Client: The target is an ABM domain-containing protein from Micrococcales: MSIVVVARLFPKPGRKADFLAALEAASPAIHAERGCELYAGHEAPDGSLVLIEKWATQADLDAHAVGEPVLAYRAAKAEFEERPPVVEALVPLGYGDATRGTV

The starting nanobody, numbered sequentially along its chain, is: QVQLVESGGGSVQAGGSLRLSCAASGSTSSIYFMGWFRQAPGKEREGVAALLVSGDLTYYANSVKGRFTVSLDNAKNTVYLQMNSLKPEDTALYYCAAFARVWPGTSSPSGLDYWGQGTQVTVSA

Structure prediction before any mutation:
């Protein structure tokens, strides 16, 4: 069963560009991981970032969590982070059309 | 909130051993991942060893495989790093990290990424 993750990320004032560079650098390797169906960053109006992810299975998300790409990303962004992200792991409801009813 | 306290760092001769400990306190029931990172002078921070709290999956950097072992005492919410056959290139500030998992429909202001203050490991030739 697929897992959707929504994360709100909080760069330090004046360090957003550095934070974005870390996310950009990590994204290709993360996209190549088994079961990565989505790993997409977005800018929110208040200056925070919203990351939306989709993983094909819980096992794929678990492997990602201890995977080299995300560990490198977390090490790189740590200096530029104002406070810990707010993260929710979600189970899709899957209502209606499969394309429009899921992320 | 989760707080992480590292201990066990110090100075040792090459070939020696050290055991690092990282005790987690606070809202620890949501912790999904615990692990160790390090940063040597003039280098980028890197992942060293980590595990899922379930104990099913582990990670080791290639440079430490066979020498370092990560383990967890669930009863004490404490992750350990046993470092054997230490080399001068293992000299670094070692950070404990813990990442939480938030269930659907809840939002935790404590987030996923918690870091300790670091403990110094120095390995003399």
């Amino acid at each position: 069963m697929s897992i959707v993750v929504v994360a709100r990320l909080f760069p330090k004032p004046g360090r957003k560009a550095d934070f974005l560079a870390a996310l950009e650098a990590a994204s290709p390797a993360i996209h190549a991981e088994r079961g990565c169906e989505l790993y997409a960053g977005h800018e929110a109006p208040d200056g925070s970032l919203v990351l939306i992810e989709k993983w094909a299975t819980q096992a794929d998300l678990d492997a990602h969590a201890v995977g080299e790409p995300v560990l490198a990303y977390r090490a790189a962004k740590a200096e530029f982070e104002e406070r810990p992200p707010v993260v929710e792991a979600l189970v899709p409801l899957g209502y209606g059309d499969a394309t429009r009813g899921t992320v | 909130q989760v707080q992480l306290v590292e201990s066990g760092g110090g100075s040792v001769q090459a070939g020696g051993s050290l055991r690092l400990s990282c005790a987690a306190s606070g809202s620890t029931s949501s912790i999904y991942f615990m692990g160790w990172f390090r940063q040597a002078p003039g280098k980028e921070r890197e992942g060293v060893a980590a595990l899922l709290v379930s104990g099913d999956l582990t990670y080791y950097a290639n440079s430490v495989k066979g020498r370092f072992t990560v383990s967890l005492d669930n009863a004490k919410n404490t992750v350990y790093l046993q470092m054997n056959s230490l080399k001068p290139e293992d000299t670094a500030l070692y950070y404990c990290a813990a990442f939480a998992r938030v269930w659907p429909g809840t939002s935790s202001p404590s987030g996923l990424d918690y870091w300790g203050q670091g403990t110094q490991v120095t390995v003399s030739a």

Consultant: All the structures and outcomes here are computed predictions, and none comes from an assay.

Client: What does V102Y do? The binder's Val102, in CDR3, lies against the target's strand residues Val87 and Glu88.

Consultant: Predicted binding is about unchanged, so we keep the starting design. The tyrosine only grazes target Ala89, and its ring seems to add little.

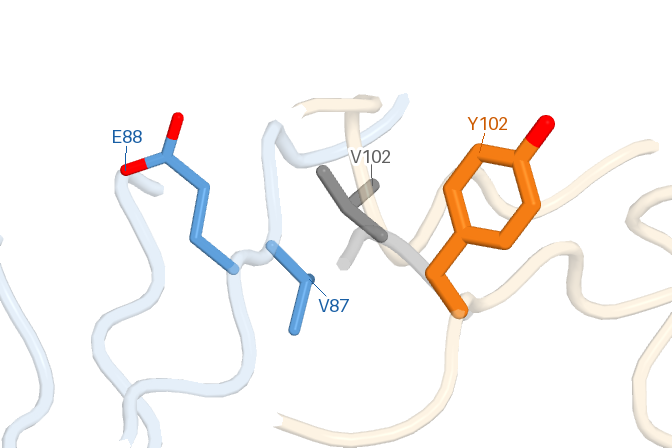
V102Y beside Val87 and Glu88, with the old side chain in gray, the new one in orange and target residues in blue. Here and below, any dashes link polar atoms that lie close in one sampled model; the description keeps to bonds found in a majority of the models.

Client: And D113E? Asp113 in CDR3 forms a salt bridge with target Lys77 and touches Pro85, close to the like-charged Glu81.

Consultant: This variant is expected to bind about as well, and is not kept. Glutamate bridges to both Arg74 and Lys77, but binder Tyr32 and Tyr59 lose hydrogen bonds, which may offset the gain.

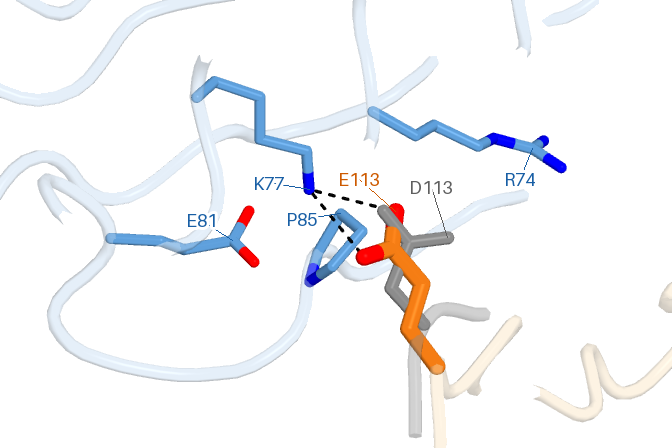
D113E with target Arg74, Lys77, Glu81 and Pro85.

Client: What about R101M? Arg101 in CDR3 only brushes target Gln58 and Ala89.

Consultant: It is expected to be a stronger binder and becomes the working design. Methionine nestles against target Val5, Val87 and Ala89, and binder Val102 gains a backbone hydrogen bond to Val87. This hydrophobic strand surface probably suits a nonpolar side chain better than a charged one.

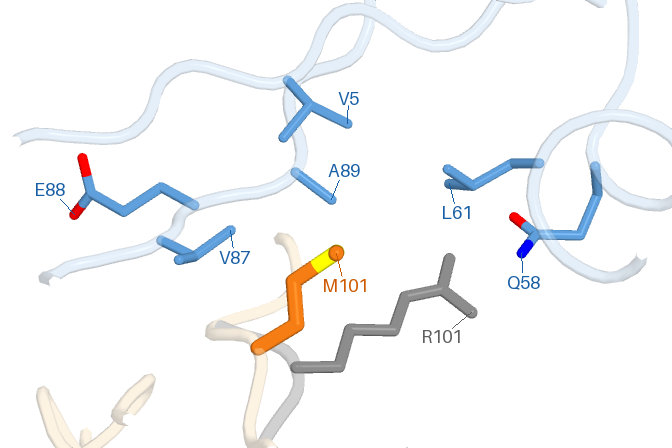
R101M among target Val5, Gln58, Leu61, Val87 and Ala89.

Client: Tyr32 in CDR1 hydrogen-bonds to Asp62 and rests on Ala65, both helical target residues. How does Y32V fare?

Consultant: We expect a much weaker binder. The prediction gives no reliable placement on the target, so new contacts can't be described. Valine lacks both the hydroxyl and the ring, and either could matter.

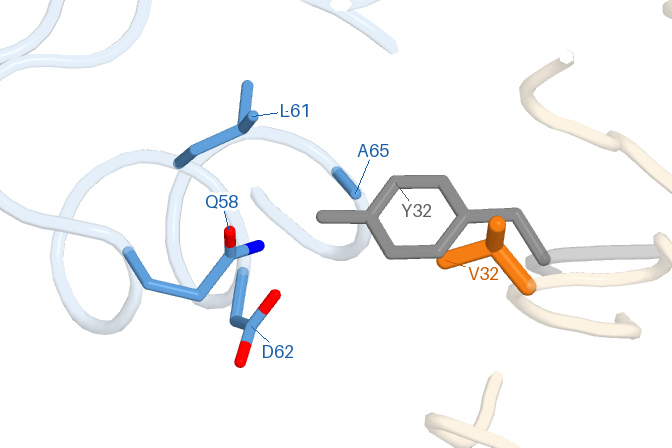
Y32V near target Gln58, Leu61, Asp62 and Ala65.

Client: And F33Y, where Phe33 in CDR1 contacts target Val66 and Leu71?

Consultant: That is expected to be a weaker binder. Tyrosine keeps those contacts and adds Ala65 and Arg74, while binder Leu112 loses target Val86. The hydroxyl may be awkward to fit on this largely nonpolar patch.

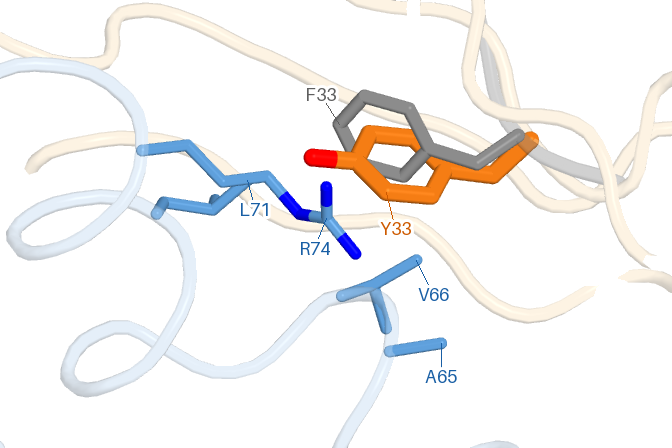
F33Y with target Ala65, Val66, Leu71 and Arg74.

Client: Leu57 in CDR2 leans on target Asp62. What happens with L57I?

Consultant: A weaker binder is expected. Isoleucine touches both Asp62 and Val66, while binder Pro104 loses target Ala89. These contacts offer no clear explanation.

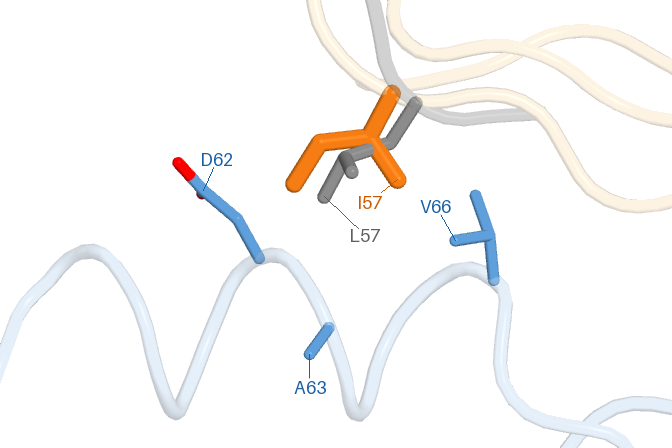
L57I beside target Asp62, Ala63 and Val66.

Client: What about D113I? In the working design, Asp113 bridges to target Arg74 and Lys77, still touching Pro85 and close to Glu81.

Consultant: This one is expected to be a weaker binder. Isoleucine touches Arg74 and Pro85 but cannot form salt bridges. Since glutamate was tolerated, the negative charge probably matters more than the exact length.

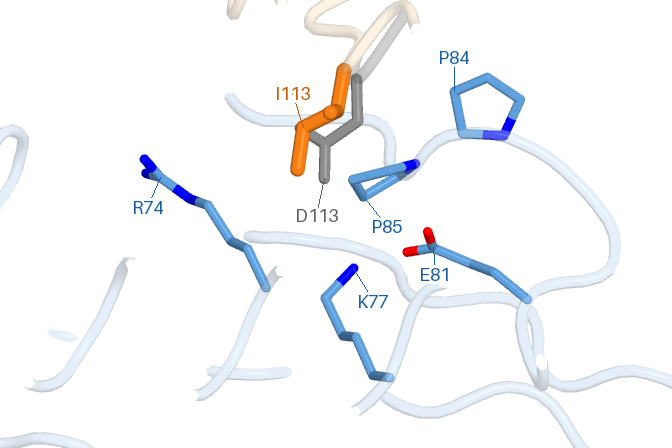
D113I with target Arg74, Lys77, Glu81 and Pro85.

Client: Phe99 in CDR3 lies against target Arg74. How does F99R compare?

Consultant: It comes out as a weaker binder in the prediction. The new arginine puts a positive charge beside Arg74, likely trading a favorable ring contact for repulsion.

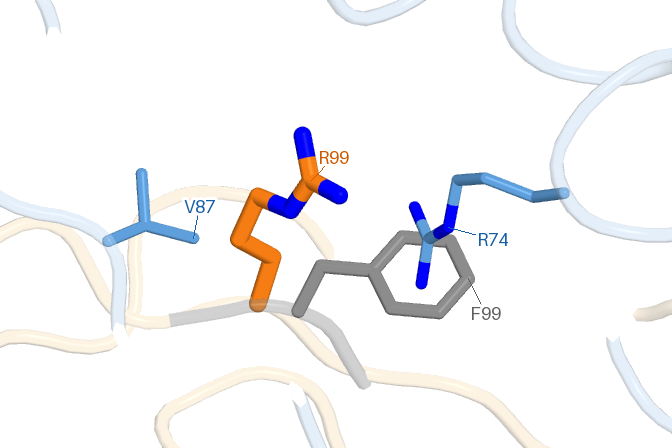
F99R near target Arg74 and Val87.

Client: And F33L? The binder's Phe33 still contacts target Val66 and Leu71.

Consultant: This variant is expected to be a stronger binder, and it is now the working design. Leucine rests on Ala65 instead of those two. With tyrosine faring worse than phenylalanine, a smaller nonpolar side chain may simply fit this spot more comfortably.

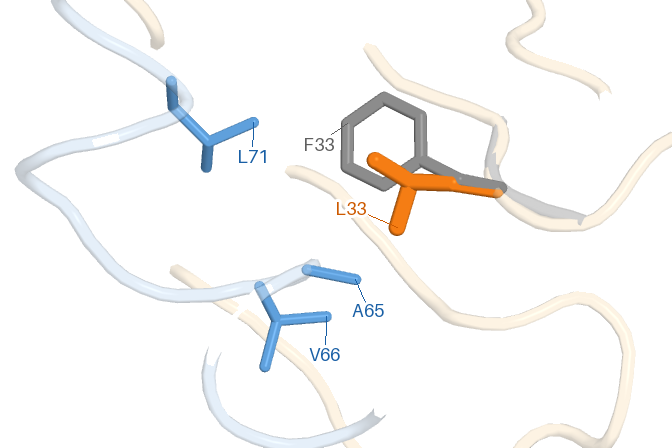
F33L with target Ala65, Val66 and Leu71.

Client: The backbone of binder Val102 now hydrogen-bonds to target Val87 and Ala89. What does V102F do?

Consultant: We expect a weaker binder, although the backbone bonds survive, and the contacts don't show why. Neither aromatic residue tried here helps, which suggests this position works mainly through its backbone.

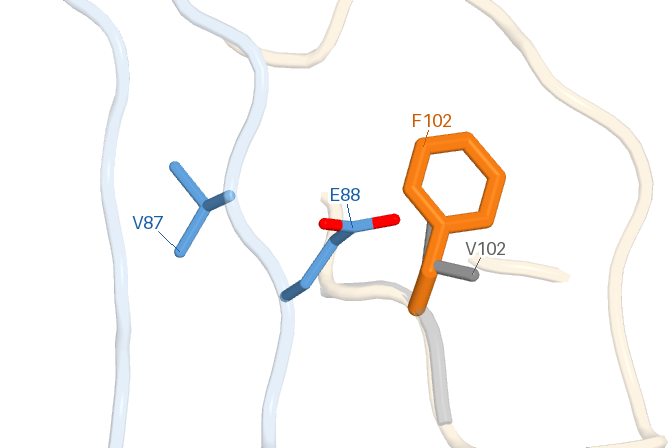
V102F beside target Val87 and Glu88.

Client: What about M101V? The binder's Met101 touches target Val5, Leu61, Val87 and Ala89.

Consultant: It is expected to be neither a stronger nor a weaker binder, so methionine stays. Valine keeps only Val87 and Ala89, while binder Val102 gains Glu88. Nonpolar character seems to count for more than reach.

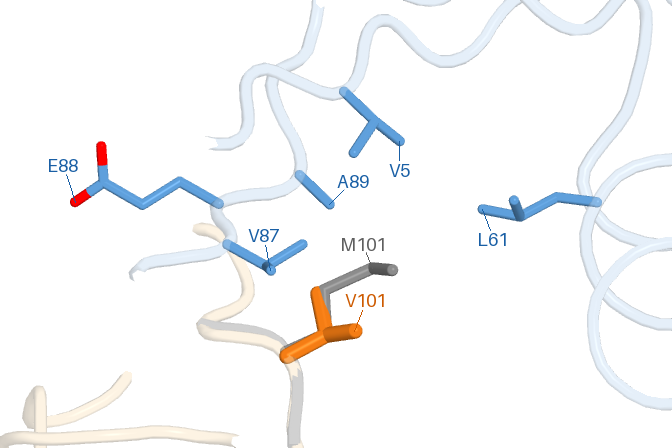
M101V among target Val5, Leu61, Val87 and Ala89.

Client: Tyr59 in CDR2 spans target Val66, Glu68 and Leu71. How does Y59D fare?

Consultant: A weaker binder is expected. Aspartate retains only Val66, and binder Asp113 loses its bridge to Arg74. Losing the ring's broad coverage is a likely cause.

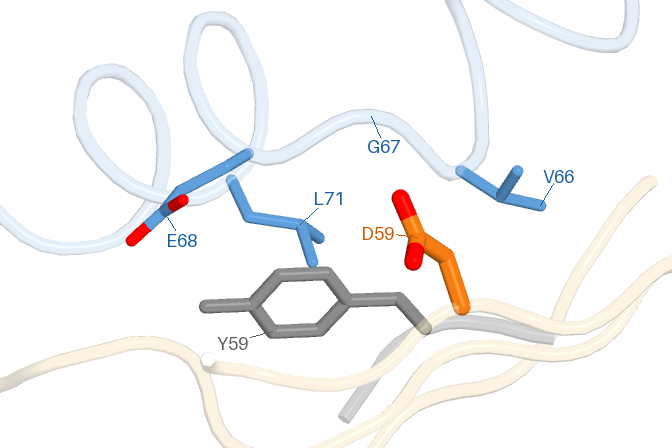
Y59D with target Val66, Gly67, Glu68 and Leu71.

Client: And L52M, where Leu52 in CDR2 contacts target Asp62 and Val66?

Consultant: That variant is expected to be a weaker binder. Methionine keeps both contacts, but binder Tyr32 switches its hydrogen bond from Asp62 to Arg74, and binder Leu33 leaves Ala65. The cost may lie in unsettling neighboring CDR1.

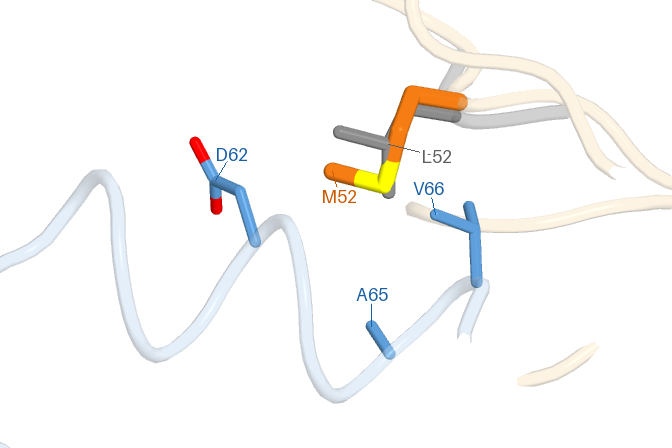
L52M near target Asp62, Ala65 and Val66.

Client: What does Y59A do to the binder tyrosine covering target Val66, Glu68 and Leu71?

Consultant: The prediction is a much weaker binder, with alanine reaching only Val66. Both short replacements give up Glu68 and Leu71, so the large ring appears important.

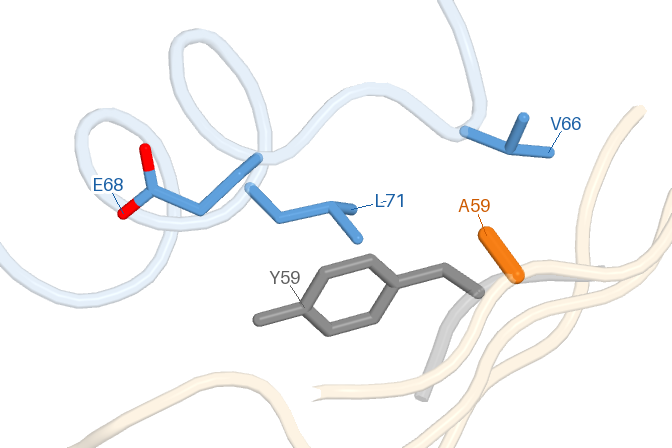
Y59A with target Val66, Glu68 and Leu71.

Client: Ala50 in CDR2 makes only a glancing contact with target Leu71. What about A50Y?

Consultant: It is expected to be a weaker binder. Tyrosine does settle against Leu71, but the bridge from binder Asp113 to Arg74 disappears. The added bulk may disturb the fit elsewhere.

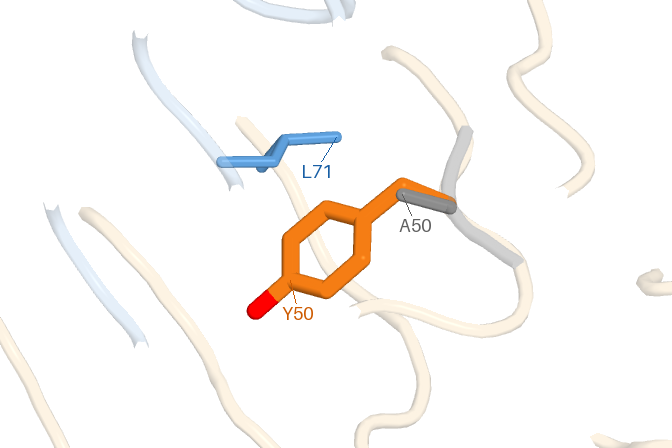
A50Y beside target Leu71.

Client: And G111L? Gly111 in CDR3 skims target Pro84, Pro85 and Val86.

Consultant: Here we expect a much weaker binder. Leucine contacts Pro85 and Val87 and makes a backbone hydrogen bond to Pro85, but the nanobody shifts position. Its Tyr32 loses Asp62 and Ala65, and its Met101 loses Val5. The original arrangement probably needs glycine's small size or backbone freedom.

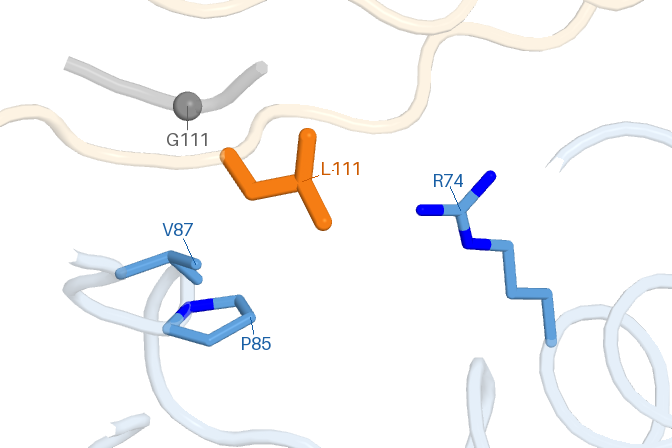
G111L with target Arg74, Pro85 and Val87, the old binder overlaid on the new pose.

Client: Ala100 in CDR3 is only just in contact with target Val87. How does A100P compare?

Consultant: It is expected to be a stronger binder and takes over as the working design. Proline's contact with Val87 is just as faint, so contacts don't explain the gain. Its ring may stiffen CDR3 in a shape that suits the target.

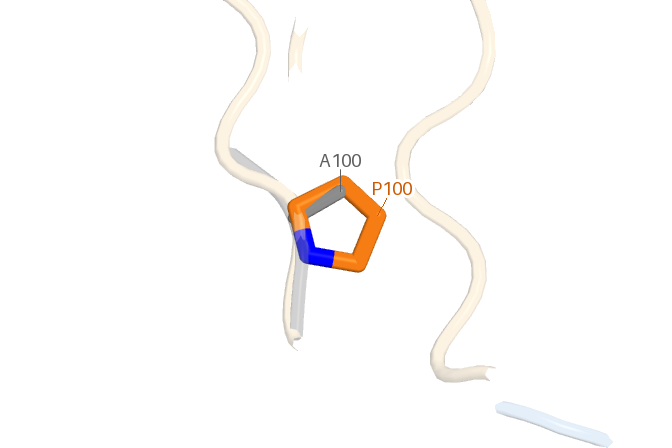
A100P, with no target residue close enough to be drawn.

Client: What about L33A, given that binder Leu33 rests on target Ala65?

Consultant: A weaker binder is predicted. Alanine hardly reaches Ala65 and Val66. Leucine fares best of the residues tried here, which suggests that alanine is too small and the aromatic rings too bulky.

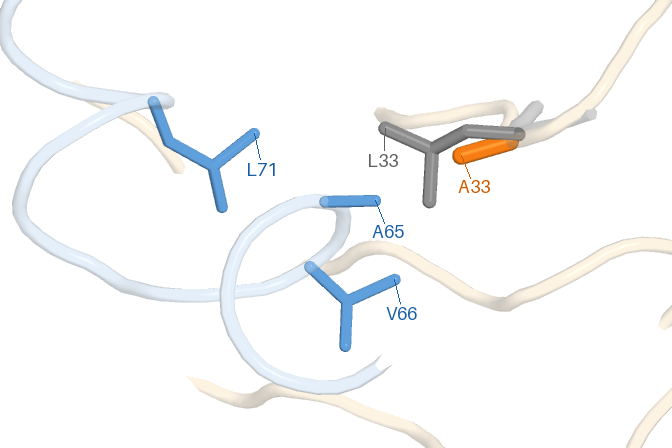
L33A with target Ala65, Val66 and Leu71.

Client: Pro104 in CDR3 lightly brushes target Ala89 and Val91. What does P104W do?

Consultant: This is expected to be a weaker binder. Tryptophan contacts Val6, Glu88 and Leu90 and adds a backbone hydrogen bond to Ala89, while binder Trp103 gives up Gln58 for Leu90 and Val91. Proline may help shape the loop, though the contacts leave the cause uncertain.

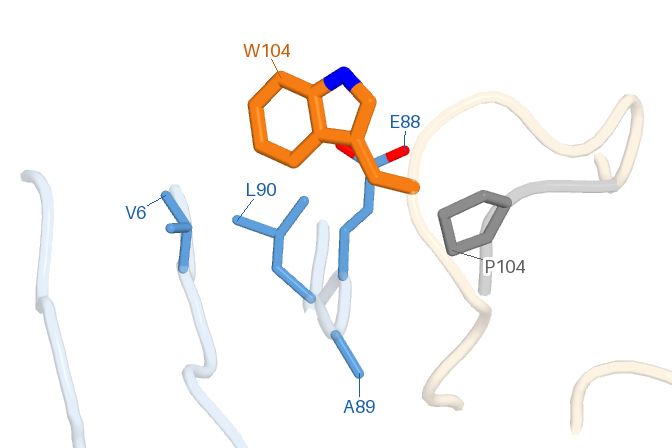
P104W with target Val6, Glu88, Ala89 and Leu90, the old binder overlaid on the new pose.

Client: Which design is best overall?

Consultant: The one carrying R101M+F33L+A100P. It is expected to be a much stronger binder than the starting nanobody, and its interface is confidently predicted.

Its sequence is: QVQLVESGGGSVQAGGSLRLSCAASGSTSSIYLMGWFRQAPGKEREGVAALLVSGDLTYYANSVKGRFTVSLDNAKNTVYLQMNSLKPEDTALYYCAAFPMVWPGTSSPSGLDYWGQGTQVTVSA

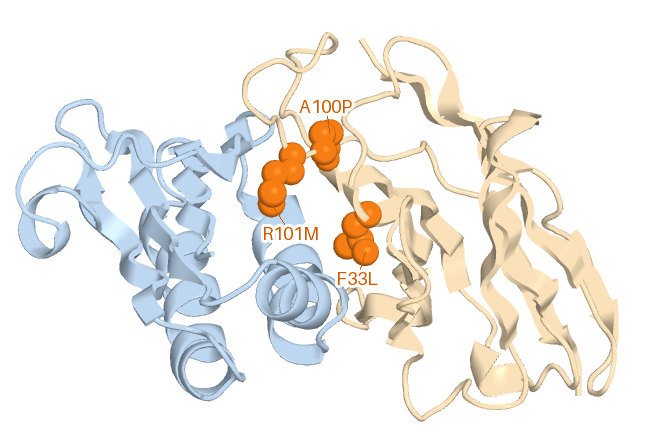
The final complex, with the target in pale blue, the binder in pale orange and the side chains that differ from the start as orange spheres.

Client: So what does this target want from a binder?

Consultant: The predictions favor gripping both its helical face and its strands. On the helical face, they favor Tyr32 hydrogen-bonding to target Asp62, a medium nonpolar residue such as leucine at binder position 33, leucines at 52 and 57, and the Tyr59 ring over target Val66, Glu68 and Leu71. Framework residues Phe37, Arg45 and Trp115 also make contact, but are untested.

Around target Arg74 and Lys77, they favor Phe99 and an acidic residue at binder position 113. Along the strands, they favor methionine or valine at 101, backbone hydrogen bonds from Val102 to target Val87 and Ala89, and a loop with Pro100, Pro104 and Gly111.

They argue against shrinking either tyrosine, putting a positive charge at 99 or 101, removing the charge at 113, and adding bulk at 50, 104 or 111. New contacts alone are a poor guide, since several variants gain them and are still expected to be weaker binders.